Target, a DUF4242 domain-containing protein from Actinomycetes: MSLYLYELVPTEGRAEAAIKAFGDAVVAAGGELIESQVTTGGTRVFAIAEFDACRPAQLESASLDVAEIVGPNEVRLVGAELDQIKATRPEAGYLVEWDIPDTIDMETYLARKKANSPKYADVPEVSFLRTYVREDMDKCLCFYNAPDEAAVVRAREVVSTPIDRLHSLEG

Starting binder, a 117-residue nanobody (VHH): QLQLVESGGGLVQAGGSLRLSCTASGSASAMGWFRQGPGKEREFVAVIYRDGGRPYYVDSVKGRFTISRDNAKNTLYLQMNSLKSEDTAVYYCAASRNEFFWTNAYWGKGTRVTVSS

The site comprised a helical stretch of the target, including Lys113, Lys114, Ser117, Pro118 and Ala121, and neighbouring strand and loop residues, including Val78, Gly79, Ser127, Phe128 and Leu129. Numbering is sequential along each chain and follows no antibody scheme. All structures and binding effects were computed and would need experimental confirmation. Each design was made from, and compared with, the best design up to that point, termed the parent.

## Design 1: Y56N and F100D

The Y56N and F100D pair was annotated as strongly affinity-reducing in the prediction. In the parent, binder Tyr56 lay against target Ala115, while binder Phe100 contacted target Val78, Lys113 and Lys114. The variant could not be placed reliably. Replacing aromatic rings with short polar groups probably removed useful nonpolar surface, although neither change was isolated.

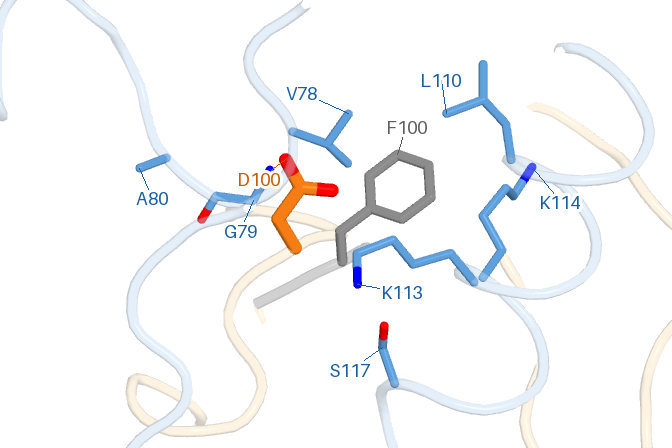
F100D overlaid on the parent's pose, with the old side chain gray, the new one orange and target residues, including Val78, Lys113 and Lys114, blue. These views use one predicted model apiece and draw its polar contacts as dashes; a bond that most other predictions lack is treated as absent in the text.

## Design 2: Y56Q and W102F

Variant Y56Q/W102F showed a large loss in computed affinity. Binder Trp102 had rested on Ser117 and Pro118 of the target helix, and binder Tyr56 on Ala115. No dependable complex was obtained. A smaller ring and a flexible amide may have covered the helix less well.

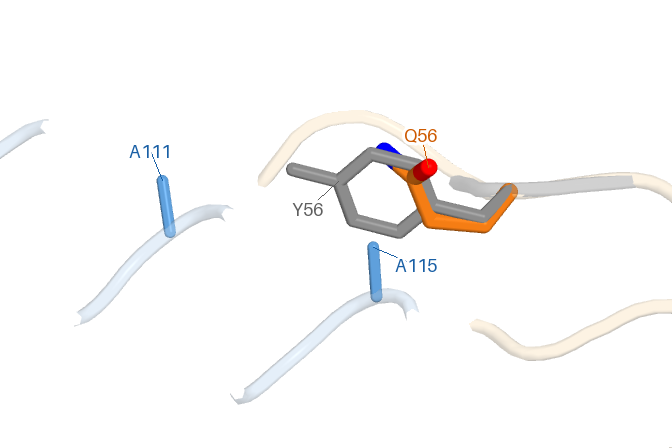
Y56Q overlaid on the parent's pose, beside target Ala111 and Ala115.

## Design 3: F100V

Carrying F100V, the binder was predicted to bind far worse than the parent. This change alone left the binding orientation uncertain. Valine is hydrophobic but short and branched near the backbone, so it probably could not span target Val78 and the aliphatic stems of Lys113 and Lys114 as phenylalanine had.

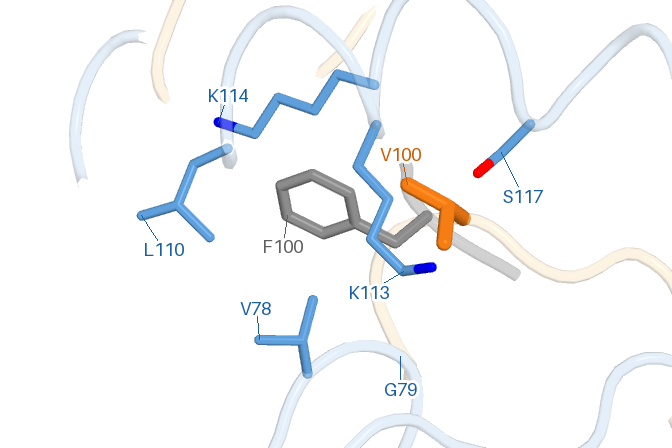
F100V among target Val78, Lys113, Lys114 and Ser117.

## Design 4: F101N

With F101N, the binder ranked far above the parent in predicted binding. Binder Phe101 had leaned against target Phe128 and Leu129. Asn101 instead hydrogen-bonded to the backbone of target Gly79, Phe128 and Leu129, suggesting that exposed main-chain groups here suited a small amide better than a ring. Elsewhere, binder Glu99 gained a backbone hydrogen bond to target Ser117, and binder Phe34 lost contact with target Asp122. This design became the parent.

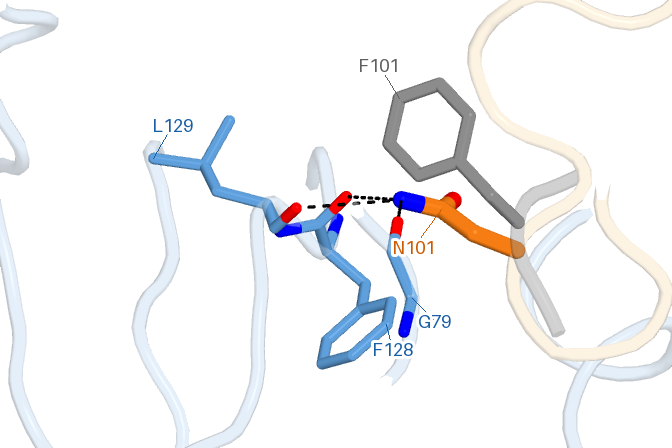
F101N beside target Gly79, Phe128 and Leu129.

## Design 5: Y49R and F100L

The Y49R and F100L changes sharply reduced modelled affinity. Binder Tyr49 had lain along target Lys114 and hydrogen-bonded to its backbone, and binder Phe100 had touched target Val78, Leu110, Lys113 and Lys114. The variant had no reliable placement. Arginine may have been repelled by the lysine, but its effect could not be separated from that of leucine.

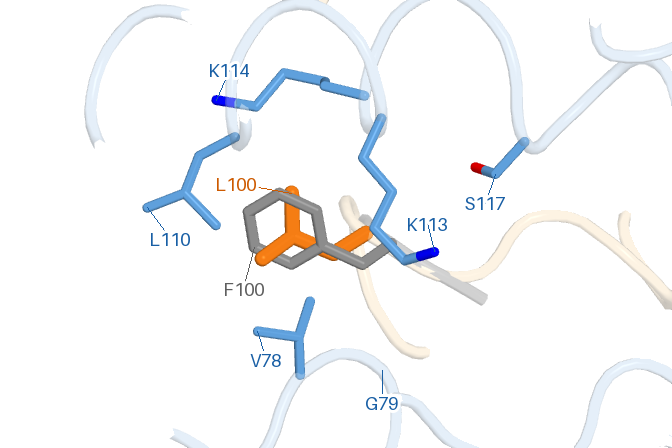
F100L with target Val78, Leu110, Lys113 and Lys114.

## Design 6: Y49F and N101F

Versus the parent, the Y49F/N101F variant was predicted to be the weaker binder. Binder Phe49 still touched target Lys114 but, lacking the hydroxyl, made no hydrogen bond. Binder Phe101 likewise touched target Phe128 without the backbone bonds of asparagine. Both changes preserved contact while removing polar groups, which suggested that contact alone was a poor replacement for hydrogen bonding at one or both positions.

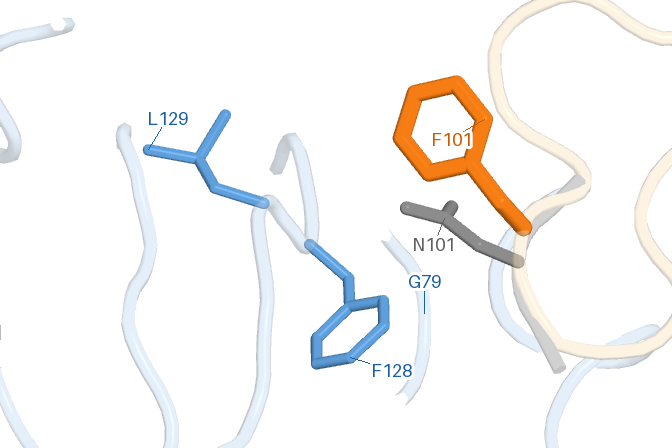
N101F next to target Gly79, Phe128 and Leu129.

## Design 7: F100K

The computed annotation for F100K was strongly affinity-reducing. No trustworthy arrangement of the chains emerged. The change removed the ring that had covered target Val78 and Leu110, and would have put a positive charge beside target Lys113 and Lys114. Either effect could have contributed.

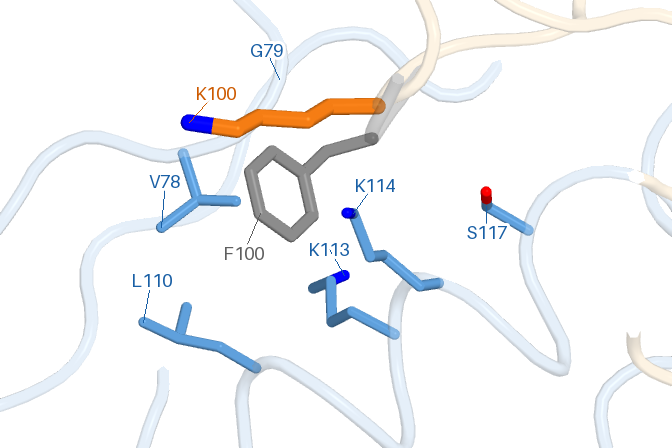
F100K near target Val78, Leu110, Lys113 and Lys114.

## Design 8: Y49K and F100N

Variant Y49K/F100N, evaluated against the target, gave a large predicted loss in affinity. Both original rings had contacted target Lys114, and the new contacts could not be assigned with confidence. A like-charged lysine and a small amide were presumably poor partners for that residue's hydrocarbon stem.

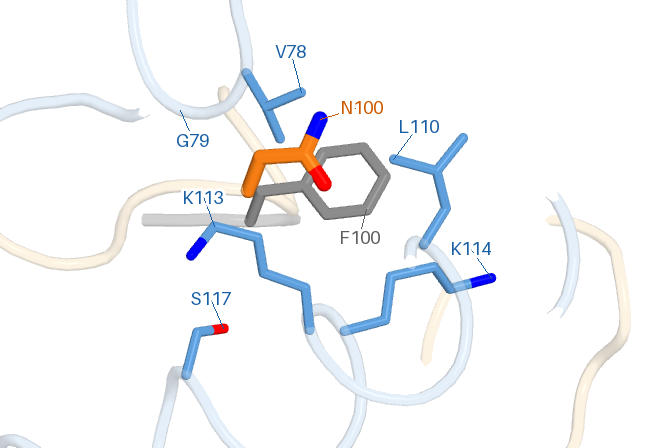
F100N superimposed on the parent's pose, with target Val78, Lys113 and Lys114.

## Design 9: G52D and T103G

Carrying G52D and T103G, the binder was expected to bind better than the parent. Binder Gly52 had made no persistent contact, whereas Asp52 formed a salt bridge with target Lys114. Binder Asp51 also paired with this lysine, and binder Tyr56 came into contact with it. Gly103 gave up the hydrogen bond from binder Thr103 to the backbone of target Phe128. The acidic pair offered the likeliest explanation, although added loop flexibility from glycine could also have helped. Both changes were carried forward.

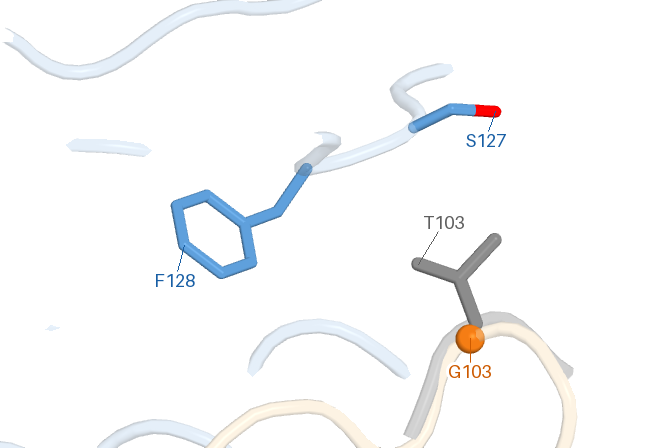
T103G beside target Ser127 and Phe128.

## Design 10: F100L

With F100L, the binder ranked below the parent in computed affinity. Binder Leu100 kept contact with target Val78 and Lys114 and exchanged Leu110 for Lys113. The contacts alone did not explain the decline, but a branched aliphatic group may have fitted this surface less closely than a flat ring.

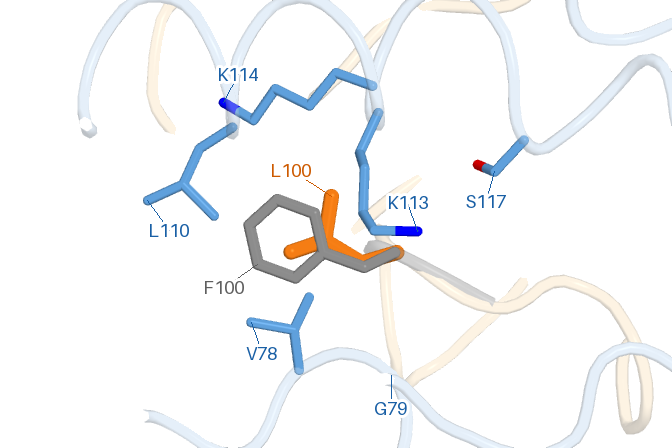
F100L amid target Val78, Leu110, Lys113 and Lys114.

## Design 11: Y49N and W102F

Together, Y49N and W102F reduced predicted affinity for the target. Binder Asn49 only grazed target Lys114 and lacked the backbone hydrogen bond made by tyrosine. Binder Phe102 retained target Pro118 but no longer reached Ser117. Both replacements were smaller, and new contacts from binder Phe100 to target Lys113 and Ser117 apparently did not compensate.

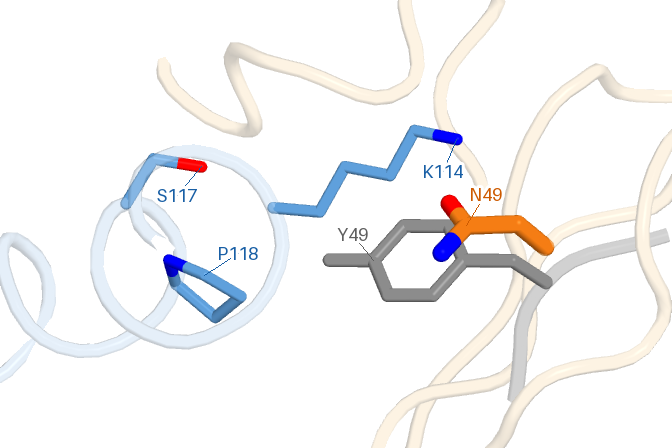
Y49N facing target Lys114, Ser117 and Pro118.

## Design 12: R54S and N98R

Relative to the parent, the R54S/N98R variant was modelled as the stronger binder. Binder Asn98 had touched target Gly79 and hydrogen-bonded to Glu81. The longer Arg98, rich in hydrogen-bond donors, engaged the backbone of target Gly79, Phe128 and Leu129, while binder Asn101 retained its bond to Phe128. Binder Ser54 merely brushed target Lys114, and the arginine it replaced had made no lasting contact.

Binder Tyr49 also gained a hydrogen bond to target Ser117, whereas binder Glu99 lost its salt bridge to target Lys114. The new backbone bonds plausibly drove the gain, but removing a positive charge near that lysine may have contributed. This design became the parent.

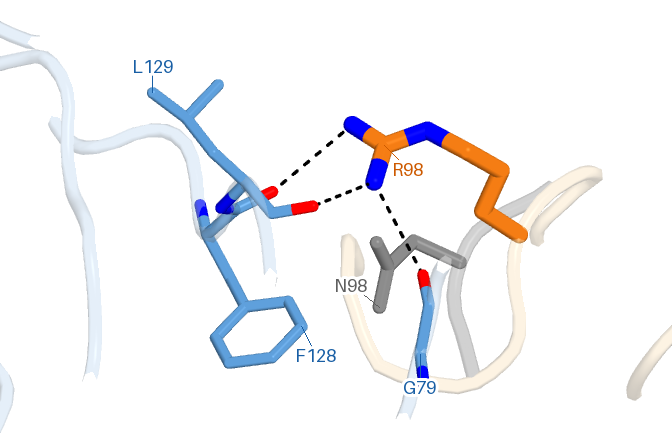
N98R with target Gly79, Phe128 and Leu129, the earlier binder overlaid on the new pose.

## Design 13: N101I and W102Y

The N101I and W102Y pair was classed as strongly affinity-reducing by the computation. Binder Ile101 had no side-chain group to hydrogen-bond with the backbone of target Phe128 and only skimmed Ser117. Binder Trp102 had spanned target Ser117, Pro118, Tyr120 and Ala121, of which Tyr102 kept only Tyr120. Binder Asn104 also lost its hydrogen bond to target Ser127, suggesting that the loop had loosened from both helix and strand.

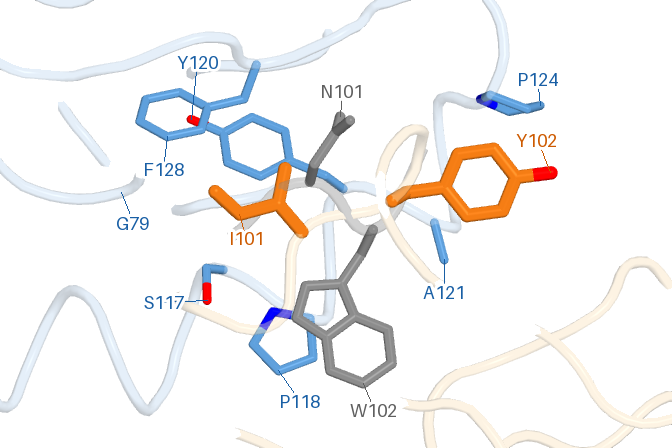
W102Y and N101I with target Ser117, Pro118, Tyr120, Ala121 and Phe128.

## Design 14: Y56W

Variant Y56W showed essentially no change in predicted affinity. Binder Trp56 preserved the contacts of tyrosine with target Lys114 and Ala115 and extended to Ala111. The position seemed to accommodate a larger ring without profiting from it, and the parent was retained.

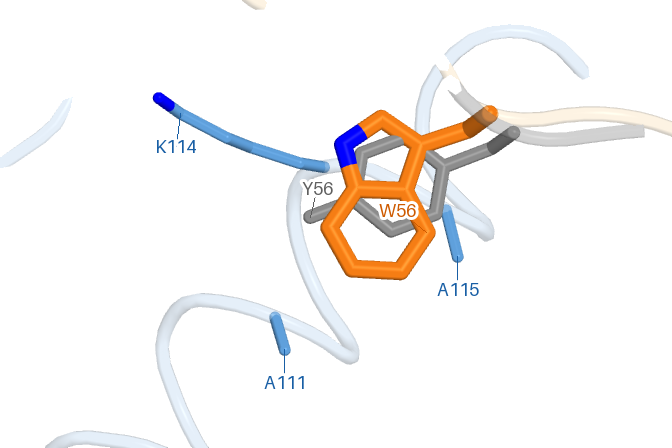
Y56W alongside target Ala111, Lys114 and Ala115.

## Design 15: S54D and F100L

Carrying S54D and F100L, the binder was computed to bind far worse than the parent. Binder Asp54 found no stable partner, and Leu100 lost contact with target Val78. The salt bridge from binder Asp51 to target Lys114 disappeared, as did hydrogen bonds from binder Arg98 and Asn104 to target Phe128 and Ser127, respectively. New bonds from binder Arg42 to target Ala121 and Asp122 evidently did not offset this. Aspartate may have crowded an already acidic loop, although the different parent limited comparison with F100L alone.

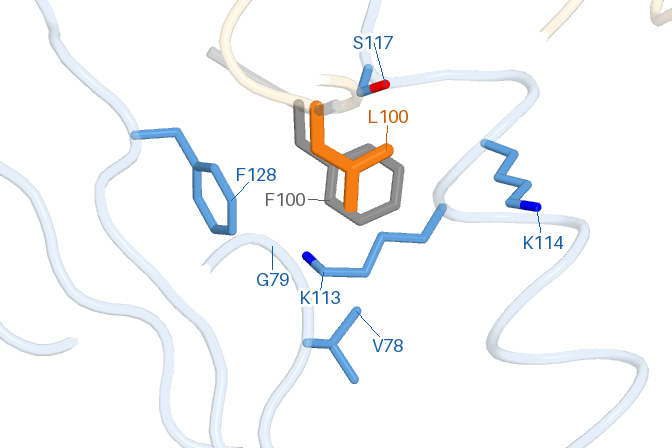
F100L surrounded by target Val78, Gly79, Lys113, Lys114, Ser117 and Phe128.

## Design 16: F100E

With F100E, the binder fell below the parent in predicted binding. Binder Glu100 formed a salt bridge with target Lys113 but lost the ring's contacts with Val78, Gly79 and Lys114. Binder Arg98, Asn101 and Asn104 also lost hydrogen bonds to the target strand. A complementary charge appeared insufficient to replace the aromatic packing.

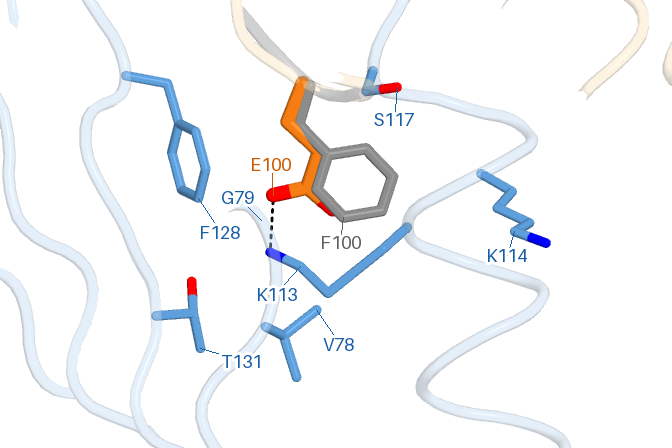
F100E among target Val78, Lys113, Lys114, Ser117 and Phe128.

## Design 17: Y49S and W102R

The Y49S and W102R changes greatly reduced computed affinity. Binder Tyr49 and Trp102 had together covered the target helix from Lys114 to Ala121, and without them no convincing complex was predicted. Serine was probably too short to reproduce the hydrogen bonds of tyrosine, and charged arginine ill suited to target Pro118 and Ala121.

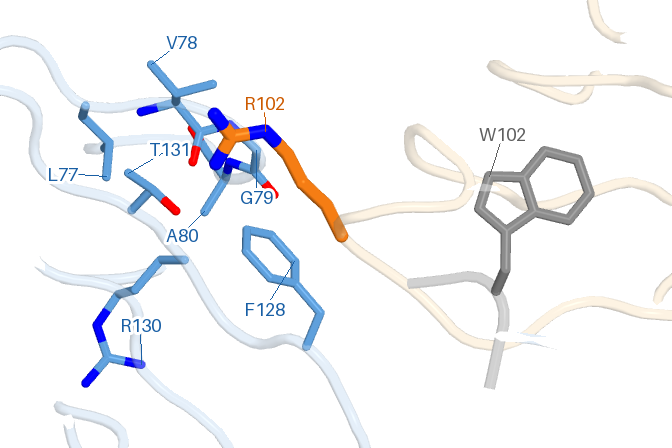
W102R overlaid on the parent's pose, with target Val78, Gly79, Phe128 and Arg130.

## Design 18: D51R and N101V

Against the parent, the D51R/N101V variant was predicted to be much the weaker binder. Binder Arg51 formed a salt bridge with target Glu81, whereas Asp51 had paired with Lys114. Binder Val101 touched target Phe128 without hydrogen-bonding to it, and binder Arg98 and Asn104 lost bonds to the same strand. The new ion pair apparently did not repay these losses, though the share of each change was unresolved.

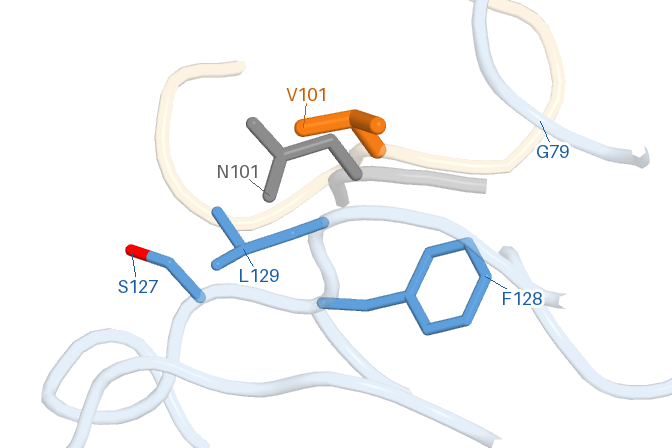
N101V near target Gly79, Ser127, Phe128 and Leu129.

## Final design and interface preferences

Design 12 ranked best overall and far above the start in predicted binding. It carried G52D, R54S, N98R, F101N and T103G.

Final sequence: QLQLVESGGGLVQAGGSLRLSCTASGSASAMGWFRQGPGKEREFVAVIYRDDGSPYYVDSVKGRFTISRDNAKNTLYLQMNSLKSEDTAVYYCAASRREFNWGNAYWGKGTRVTVSS

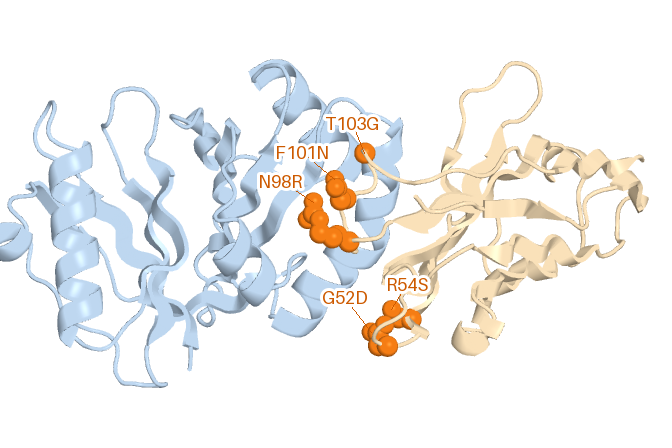
The whole final complex, with the target pale blue, the binder pale orange and side chains that differ from the start as orange spheres.

The predictions favored aromatic coverage of the target helix. Binder Phe100 had the most direct support, since valine, leucine, lysine and glutamate each fared worse as single changes. Binder Tyr49, with its hydrogen-bonding hydroxyl, and Trp102, with its broad ring, were supported only by paired changes. Position 56 accepted tyrosine or tryptophan.

Along the backbone of target Gly79, Phe128 and Leu129, the predictions favored hydrogen-bonding side chains: binder Asn101, which was tested alone, and Arg98, which arrived with Ser54. Around target Lys114 they favored the acidic binder residues Asp51 and Asp52, the latter introduced with Gly103. The changes to avoid on this evidence were nonaromatic residues at binder position 100 and hydrophobic residues at 101, and, less certainly, smaller or positively charged residues at 49 and 102, charge reversal at 51 and a further acid at 54.